# Fitting a helical minibinder to a nuclear transport factor 2 family protein

How does a small helical protein cover a surface that is partly oily and partly charged? This site, on a nuclear transport factor 2 family protein from Chloroflexota, sets leucine, valine and methionine on its strands near acidic and basic side chains. A binder has to shield the nonpolar groups from water while leaving the polar ones with partners.

Target sequence: MNEETGVQVVQDLYMAFGRGDLPAILAVLDEEVDWFFNGRSTDIPYAGHYYGHEQMMGFFATVATTCNVLAFGPHEILACGEHVVSMGSERVQVKATGCVFETEWLHLFTIRGDKIVRLREYYDTAAMAKAFRQFQQMPHE

Starting binder, 80 residues: MRRELTPEEREEEEERALLERALEDFESFNRKLLEFYKDGDMTREEVEKLMAHALKVFAPYAEEVEGIFDDFMKRLREVD

The predicted pose of the binder on its target:
């Protein structure tokens, strides 16, 4: 039961994200969710730690304002006790630079009851940081 | 660091820092896979599938991750 519920919760998260449904996203997140998106916010605007629903709204708002998500989705989702590990990929355009970035990614979720209490995302943070910085040295005023 | 870095030196230092963080992320993920396997929460086949995908994630840094991957495989065999 717990593993089946955990996979469903993660699938619900991805479906809600895909349609831009913030209320549905928050519905599967614990009110004290511990969300860590690898990287530094000085490199990648939405990287770092986010705790709880209010900060999670800020995370998704930053993603929406800085990027066009051209493609995103899991390829496979594996249950692992109270954890769920998903394998996927994404194609993202950074709005400020116009750079298109593709990465495979891994998401490690921790599930408690029917809610996500923790996330870690693993992806090519160096390439993403470069995509945000690519024209940093060219603009001169 | 007392002197100002040249633009090229600053870029090099920043790129090295980004790479080091990515490698730490890979090591962190590998430790989680080992925990799952040791705890009986994942099969050997599932761990290998996840590692194959992780290598895709870090493919641009193949030379840098080779030692980390070899160490992971050694530790995985020790659990068996």
């Amino acid at each position: 039961m717990n593993e089946e519920t955990g996979v469903q919760v993660v699938q619900d998260l991805y479906m809600a994200f895909g349609r831009g449904d913030l209320p549905a996203i928050l519905a599967v997140l614990d009110e004290e969710v511990d969300w860590f998106f690898n990287g530094r916010s000085t490199d990648i605007p939405y990287a770092g730690h986010y705790y709880g629903h209010e900060q999670m709204m800020g995370f998704f708002a930053t993603v929406a304002t800085t990027c066009n998500v051209l493609a995103f989705g899991p390829h496979e989702i594996l249950a692992c006790g109270e954890h769920v590990v998903s394998m996927g990929s994404e194609r993202v355009q950074v709005k400020a630079t116009g750079c298109v970035f593709e990465t495979e990614w891994l998401h490690l979720f921790t599930i408690r009851g029917d809610k996500i209490v923790r996330l870690r995302e693993y992806y090519d943070t160096a390439a993403m940081a470069k995509a945000f910085r690519q024209f940093q040295q060219m603009p001169h005023e | 660091m007392r002197r100002e870095l040249t633009p090229e030196e600053r870029e090099e230092e920043e790129e090295r820092a980004l790479l080091e963080r990515a490698l730490e992320d890979f090591e962190s993920f590998n430790r989680k896979l080992l925990e799952f396997y040791k705890d009986g929460d994942m099969t050997r086949e599932e761990v290998e599938k996840l590692m194959a995908h992780a290598l895709k994630v870090f493919a641009p840094y193949a030379e840098e991750v080779e030692g980390i991957f070899d160490d992971f495989m050694k530790r995985l065999r020790e659990v068996d």

All structures and binding effects here are predicted by computer, and none was measured in a laboratory. Each candidate makes one swap in the binder and is compared with the baseline, the best design up to that point.

## The second helix and the target's strands

Is V to Y at position 57 deleterious to binding? Yes, it is predicted to be severely deleterious. V57, on the binder's second helix, nestles against target E104, W105 and Y123. With tyrosine, no reliable placement of the binder emerges, so new contacts cannot be described. The ring may be too large for the space.

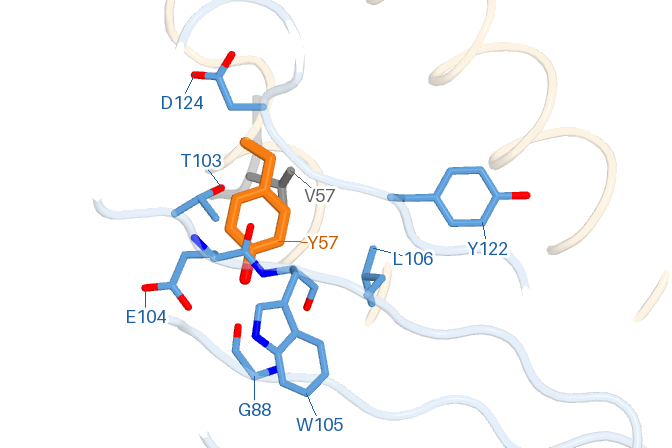
V to Y at position 57, overlaid on the baseline pose, with the old side chain gray, the new one orange and target residues, including E104, W105 and Y122, blue. Each close-up shows one of several predicted models, with close polar atoms joined by dashes; the discussion ignores those that don't recur across predictions.

How would K to Q at position 49 change engagement with the target? It weakens predicted engagement. Binder K49 forms a salt bridge with target E76 and rests against target M87. Glutamine still meets M87 and hydrogen bonds to E76, which suggests that the positive charge supplies something a neutral partner cannot.

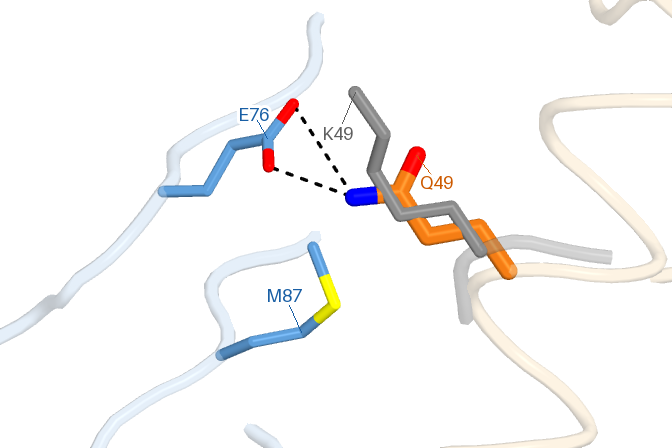
K to Q at position 49, with target E76 and M87.

Up, down or flat: binding after H to S at position 53? Sharply down, in the prediction. Binder H53 lies against target M87, G88, E104 and L106 and hydrogen bonds to the backbone of target G88 and W105. Serine retains only the M87 contact, and is probably too short to fill the space or reach that backbone.

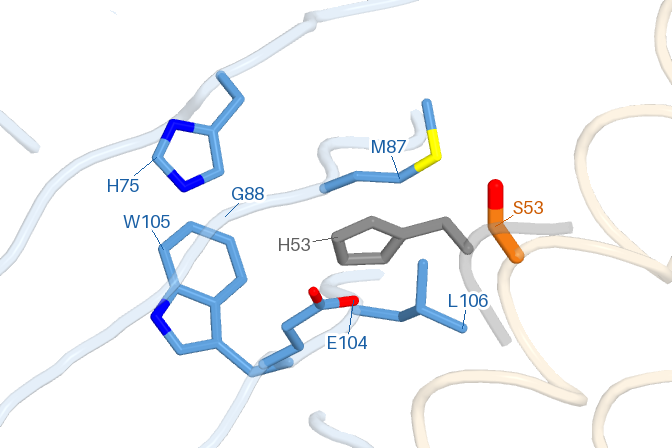
H to S at position 53, with target M87, G88, E104, W105 and L106.

## The face of the first helix

Is A to S at position 22 likely to harm binding? No, it is predicted to be neutral. Binder A22 has no lasting contact with the target, and serine only grazes target T125 and A126. The added hydroxyl seems to gain little, and alanine stays.

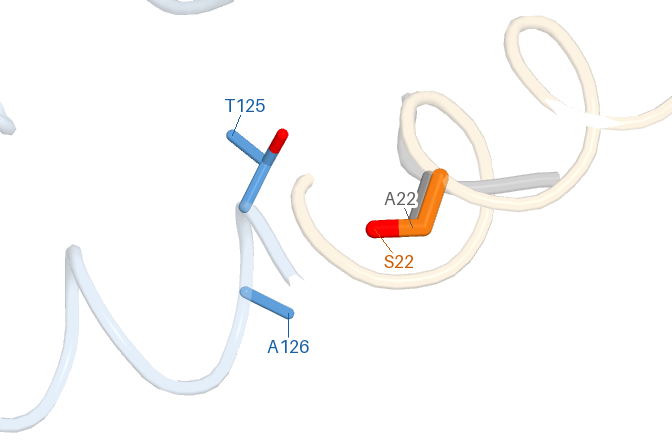
A to S at position 22, with target T125 and A126.

Is binding worse or better with E to I at position 14? Neither; computed binding is about the same. Binder E14 makes a salt bridge with target R133, whereas isoleucine simply leans against that arginine. Binder D41 also loses its contact with target C80. The salt bridge appears replaceable, but the swap is not kept.

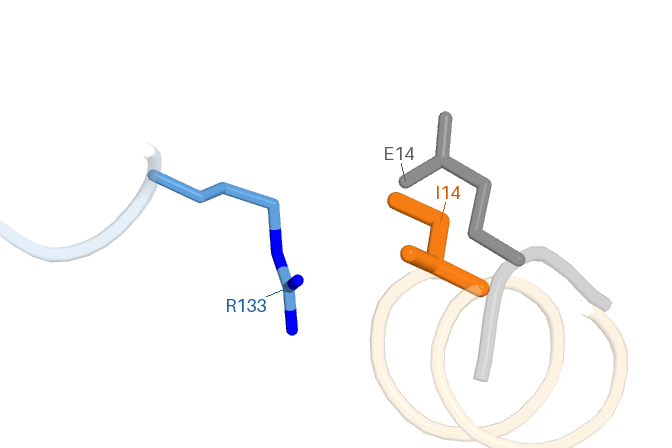
E to I at position 14, with target R133.

Will F to A at position 29 let the binder engage more strongly? No, it is expected to engage far less strongly. Binder F29 presses against target L106 and Y122, and with alanine the binder's position becomes uncertain. Removing the ring probably takes away a major nonpolar support.

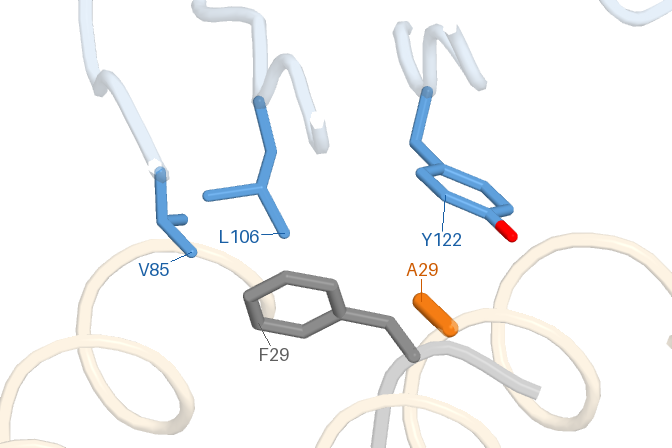
F to A at position 29, with target V85, L106 and Y122.

## The second helix and the loop before it

Is A to Q at position 54 deleterious to binding? Yes, the predicted harm is large. Binder A54 just brushes target L106. Glutamine makes fuller contact with that leucine, but neighbouring binder H53 loses its hydrogen bond to the backbone of target G88. The longer side chain may crowd the histidine out of alignment.

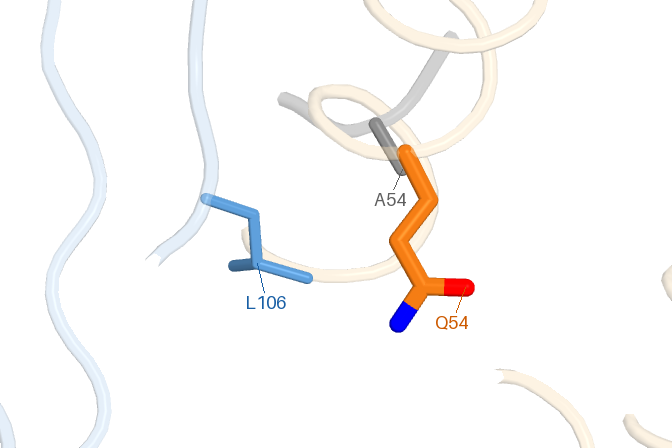
A to Q at position 54, with target L106.

How would E to N at position 46 change engagement? It strengthens modelled engagement. Binder E46, early in the second helix, hardly reaches target L78, while asparagine settles against it. Farther away, binder D25 gains a salt bridge with target R120, and binder S28 gains hydrogen bonds to target R120 and Y122. A compact, uncharged side chain may sit more comfortably beside leucine and help seat the whole binder. N46 joins the baseline.

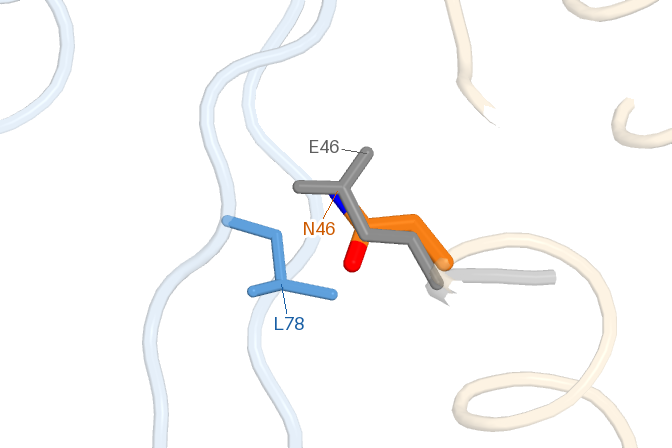
E to N at position 46, with target L78.

Does binding go up, go down or stay flat after D to T at position 41? Predicted binding goes far down. Both residues touch target C80 from the loop between the binder's helices, so the local contact does not explain the drop. Elsewhere, the links from binder D25 and S28 to target R120 vanish, as does the S28 bond to target Y122. A changed loop shape could be responsible.

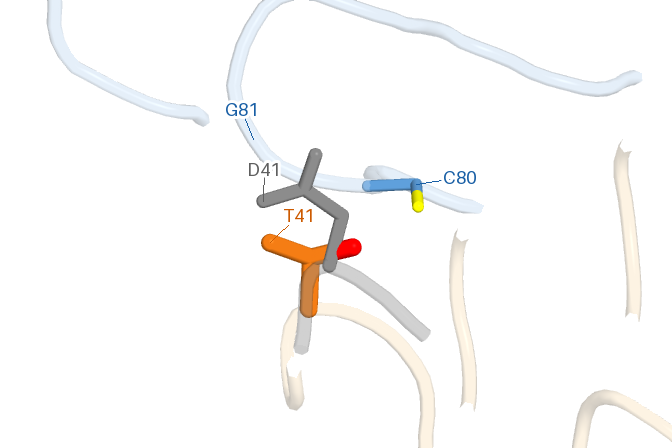
D to T at position 41, with target C80 and G81.

## The target's helix and the residues leading into it

Is L to F at position 18 likely to be harmful? Yes, it is expected to be very harmful. On the binder's first helix, L18 contacts target A126 and A129; phenylalanine keeps both and adds target D43. Binder D25 and F58 also gain contact with target Y122, and binder P60 with target D124. However, binder D25 and S28 lose their bonds to target R120, and binder F36 leaves target L108. The ring may force an adjustment that costs more than it gains.

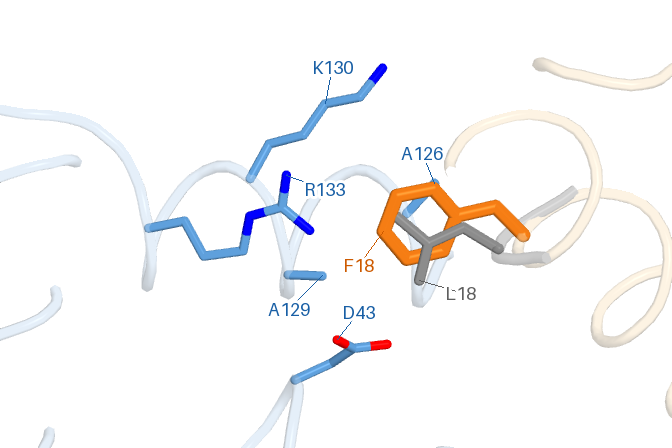
L to F at position 18, with target D43, A126 and A129.

Is binding worse or better with F to Y at position 58? Neither, according to the prediction. Binder F58, on the second helix, skims target Y123, and tyrosine skims both Y122 and Y123. Binder S28 loses its hydrogen bonds to target R120 and Y122, suggesting that these alone are not decisive. The baseline keeps F58.

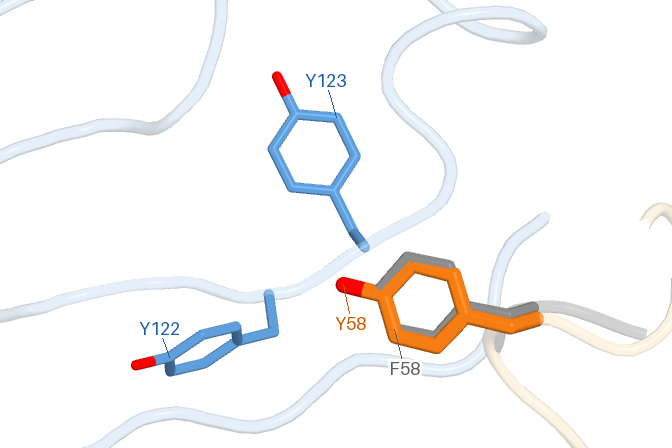
F to Y at position 58, with target Y122 and Y123.

Will P to S at position 60 let the binder engage more strongly? Yes, stronger engagement is predicted. In the loop after the second helix, binder P60 scarcely meets target D124. Serine hydrogen bonds to it, while binder Y61 gives up its own bond and contact there. Binder R21 gains hydrogen bonds to target N38, and binder L18 trades target A126 for D43. Serine can donate hydrogen bonds and frees the backbone from proline's ring, and either may help. S60 is carried forward with N46.

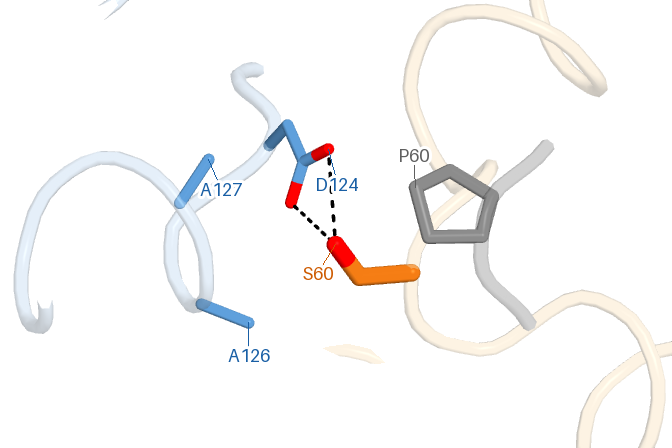
P to S at position 60, with target D124, A126 and A127.

## The patch around target L78 and C80

Is F to S at position 36 deleterious to binding? Yes, the computed loss is large. F36, on the binder's first helix, covers target C80, H83 and L108, whereas serine only grazes C80 and the binder shifts. Binder E15 gains a salt bridge to target R40, and binder F29 and K32 reach target L108 and H83, respectively. Meanwhile, binder E14 loses target R133, and binder L18 loses target D43 and A129. The ring probably holds this end in place.

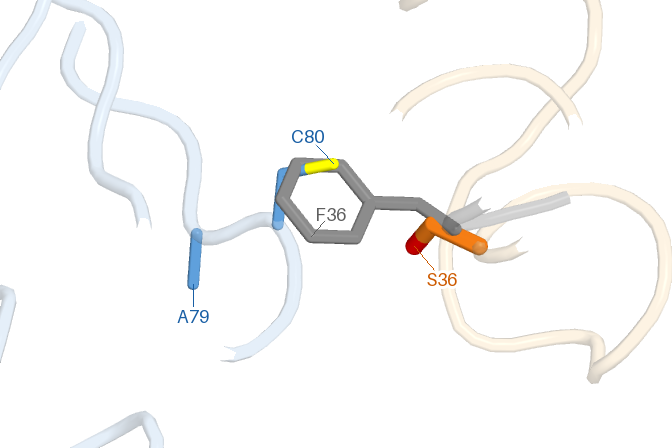
F to S at position 36, with the baseline binder overlaid on the new pose beside target A79 and C80.

How would N to Y at position 46 change engagement? It greatly weakens predicted engagement. Tyrosine lies against target L78 as asparagine does, but binder R21 loses its hydrogen bonds and contact with target N38. Since asparagine outperforms both glutamate and tyrosine, removing charge seems insufficient here; small size probably matters too.

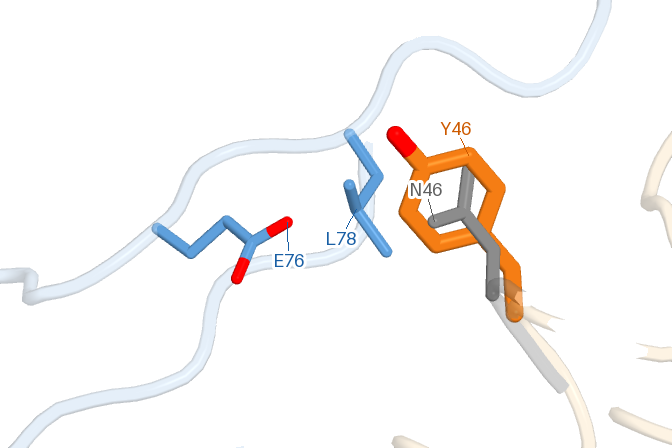
N to Y at position 46, with target E76 and L78.

## The first helix beside the target's loops

Up, down or flat: binding after R to Q at position 10? Flat, as modelled. Binder R10 makes only glancing contact with target E141, and glutamine has no steady partner. The opposite charges apparently contribute little at this fringe, and the baseline is unchanged.

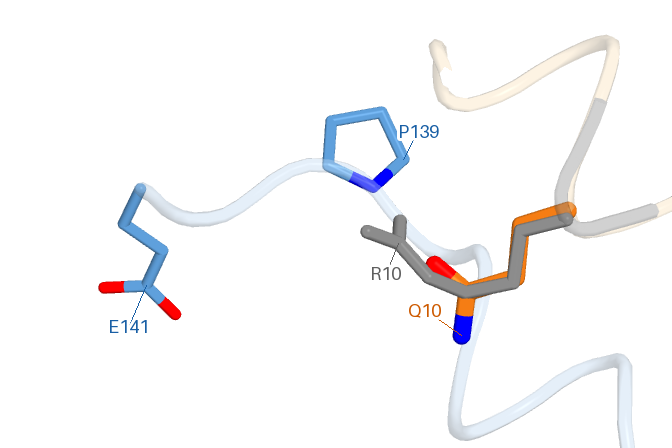
R to Q at position 10, with target P139 and E141.

Is R to Q at position 21 likely to harm binding? Yes, harm is predicted. Binder R21 hydrogen bonds to target N38 and lies along N38 and G39, while glutamine merely brushes G39. Binder A17 gains contact with target R40, but binder E24 loses its hydrogen bond to N38, and the salt bridges from binder E14 and D25 to target R133 and R120 break. Arginine's reach may help organize this polar network.

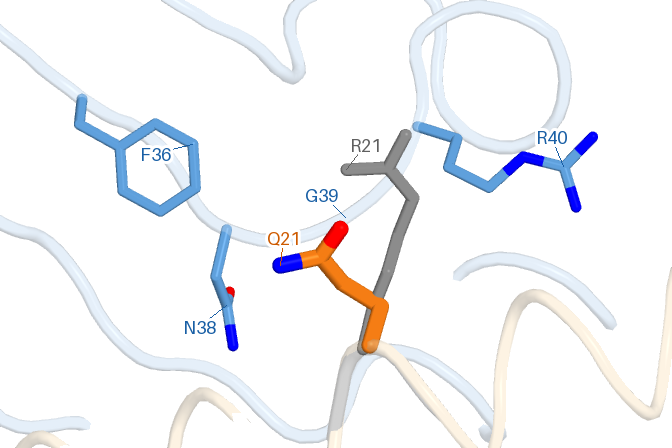
R to Q at position 21, with target N38, G39 and R40.

## Positions facing target W105 and R40

Is binding worse or better with V to K at position 57? Far worse, in the prediction. In the current baseline, binder V57 fits among target E104, W105, L106, Y122 and Y123 and shares a backbone hydrogen bond with target D124. Lysine yields no trustworthy bound arrangement, despite the nearby acids. As with tyrosine, the likely cause is a snug space suited to a small nonpolar residue.

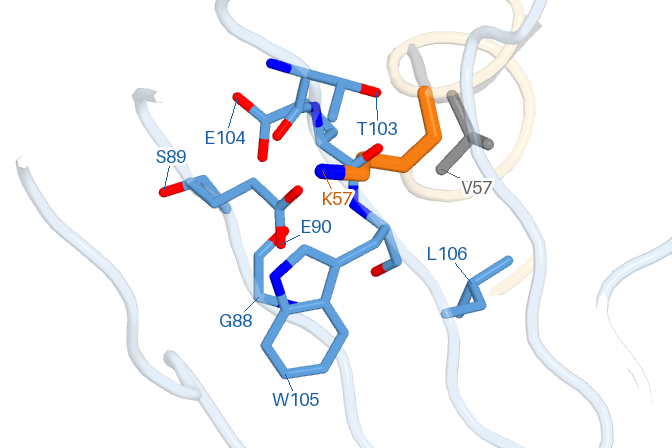
V to K at position 57, overlaid on the baseline pose, with target E90, E104, W105 and L106.

Will A to G at position 17 let the binder engage more strongly? No, it is expected to engage about as strongly. Binder A17, on the first helix, lightly touches target R40, and glycine makes no persistent contact. The methyl group seems to matter little, and the swap is not adopted.

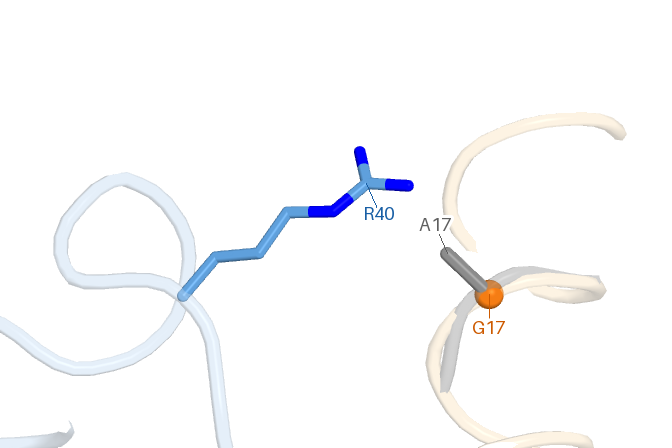
A to G at position 17, with target R40.

## The whole interface

The best design carries E to N at position 46 and P to S at position 60. Its predicted binding is far better than the starting design's, and its interface is modelled with confidence.

Final sequence: MRRELTPEEREEEEERALLERALEDFESFNRKLLEFYKDGDMTRENVEKLMAHALKVFASYAEEVEGIFDDFMKRLREVD

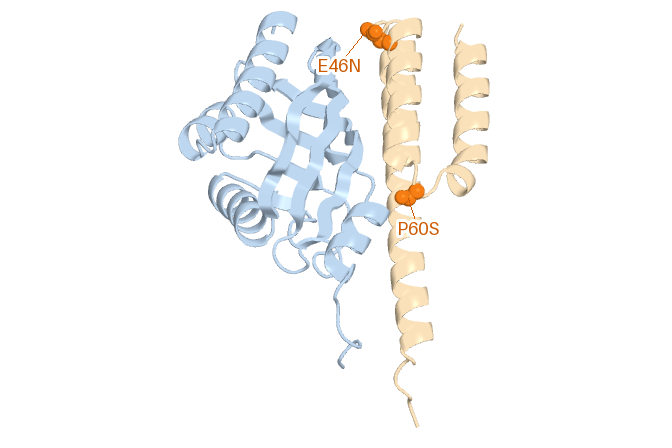
The final complex, with the target pale blue, the binder pale orange and the side chains that differ from the start as orange spheres.

What does this target want from a binder? The predictions favor large nonpolar rings at binder positions 29 and 36 to cover the strands, a compact valine at 57, and a histidine at 53 that both fills space and bonds to the target's backbone. Around these, they favor a positive charge at 49 facing target E76, arginine at 21 beside target N38, a small neutral amide at 46 against target L78, and serine at 60 to bond with target D124. Binder positions 10, 14, 17, 22 and 58 tolerate the swaps tried.

The predictions argue against shrinking binder residues 29, 36 or 53, replacing the charges at 21 or 49 with glutamine, or putting threonine at 41. They also disfavor extra bulk at 18, 46, 54 and 57, where a larger side chain either leaves the binder's placement uncertain or comes with lost hydrogen bonds elsewhere.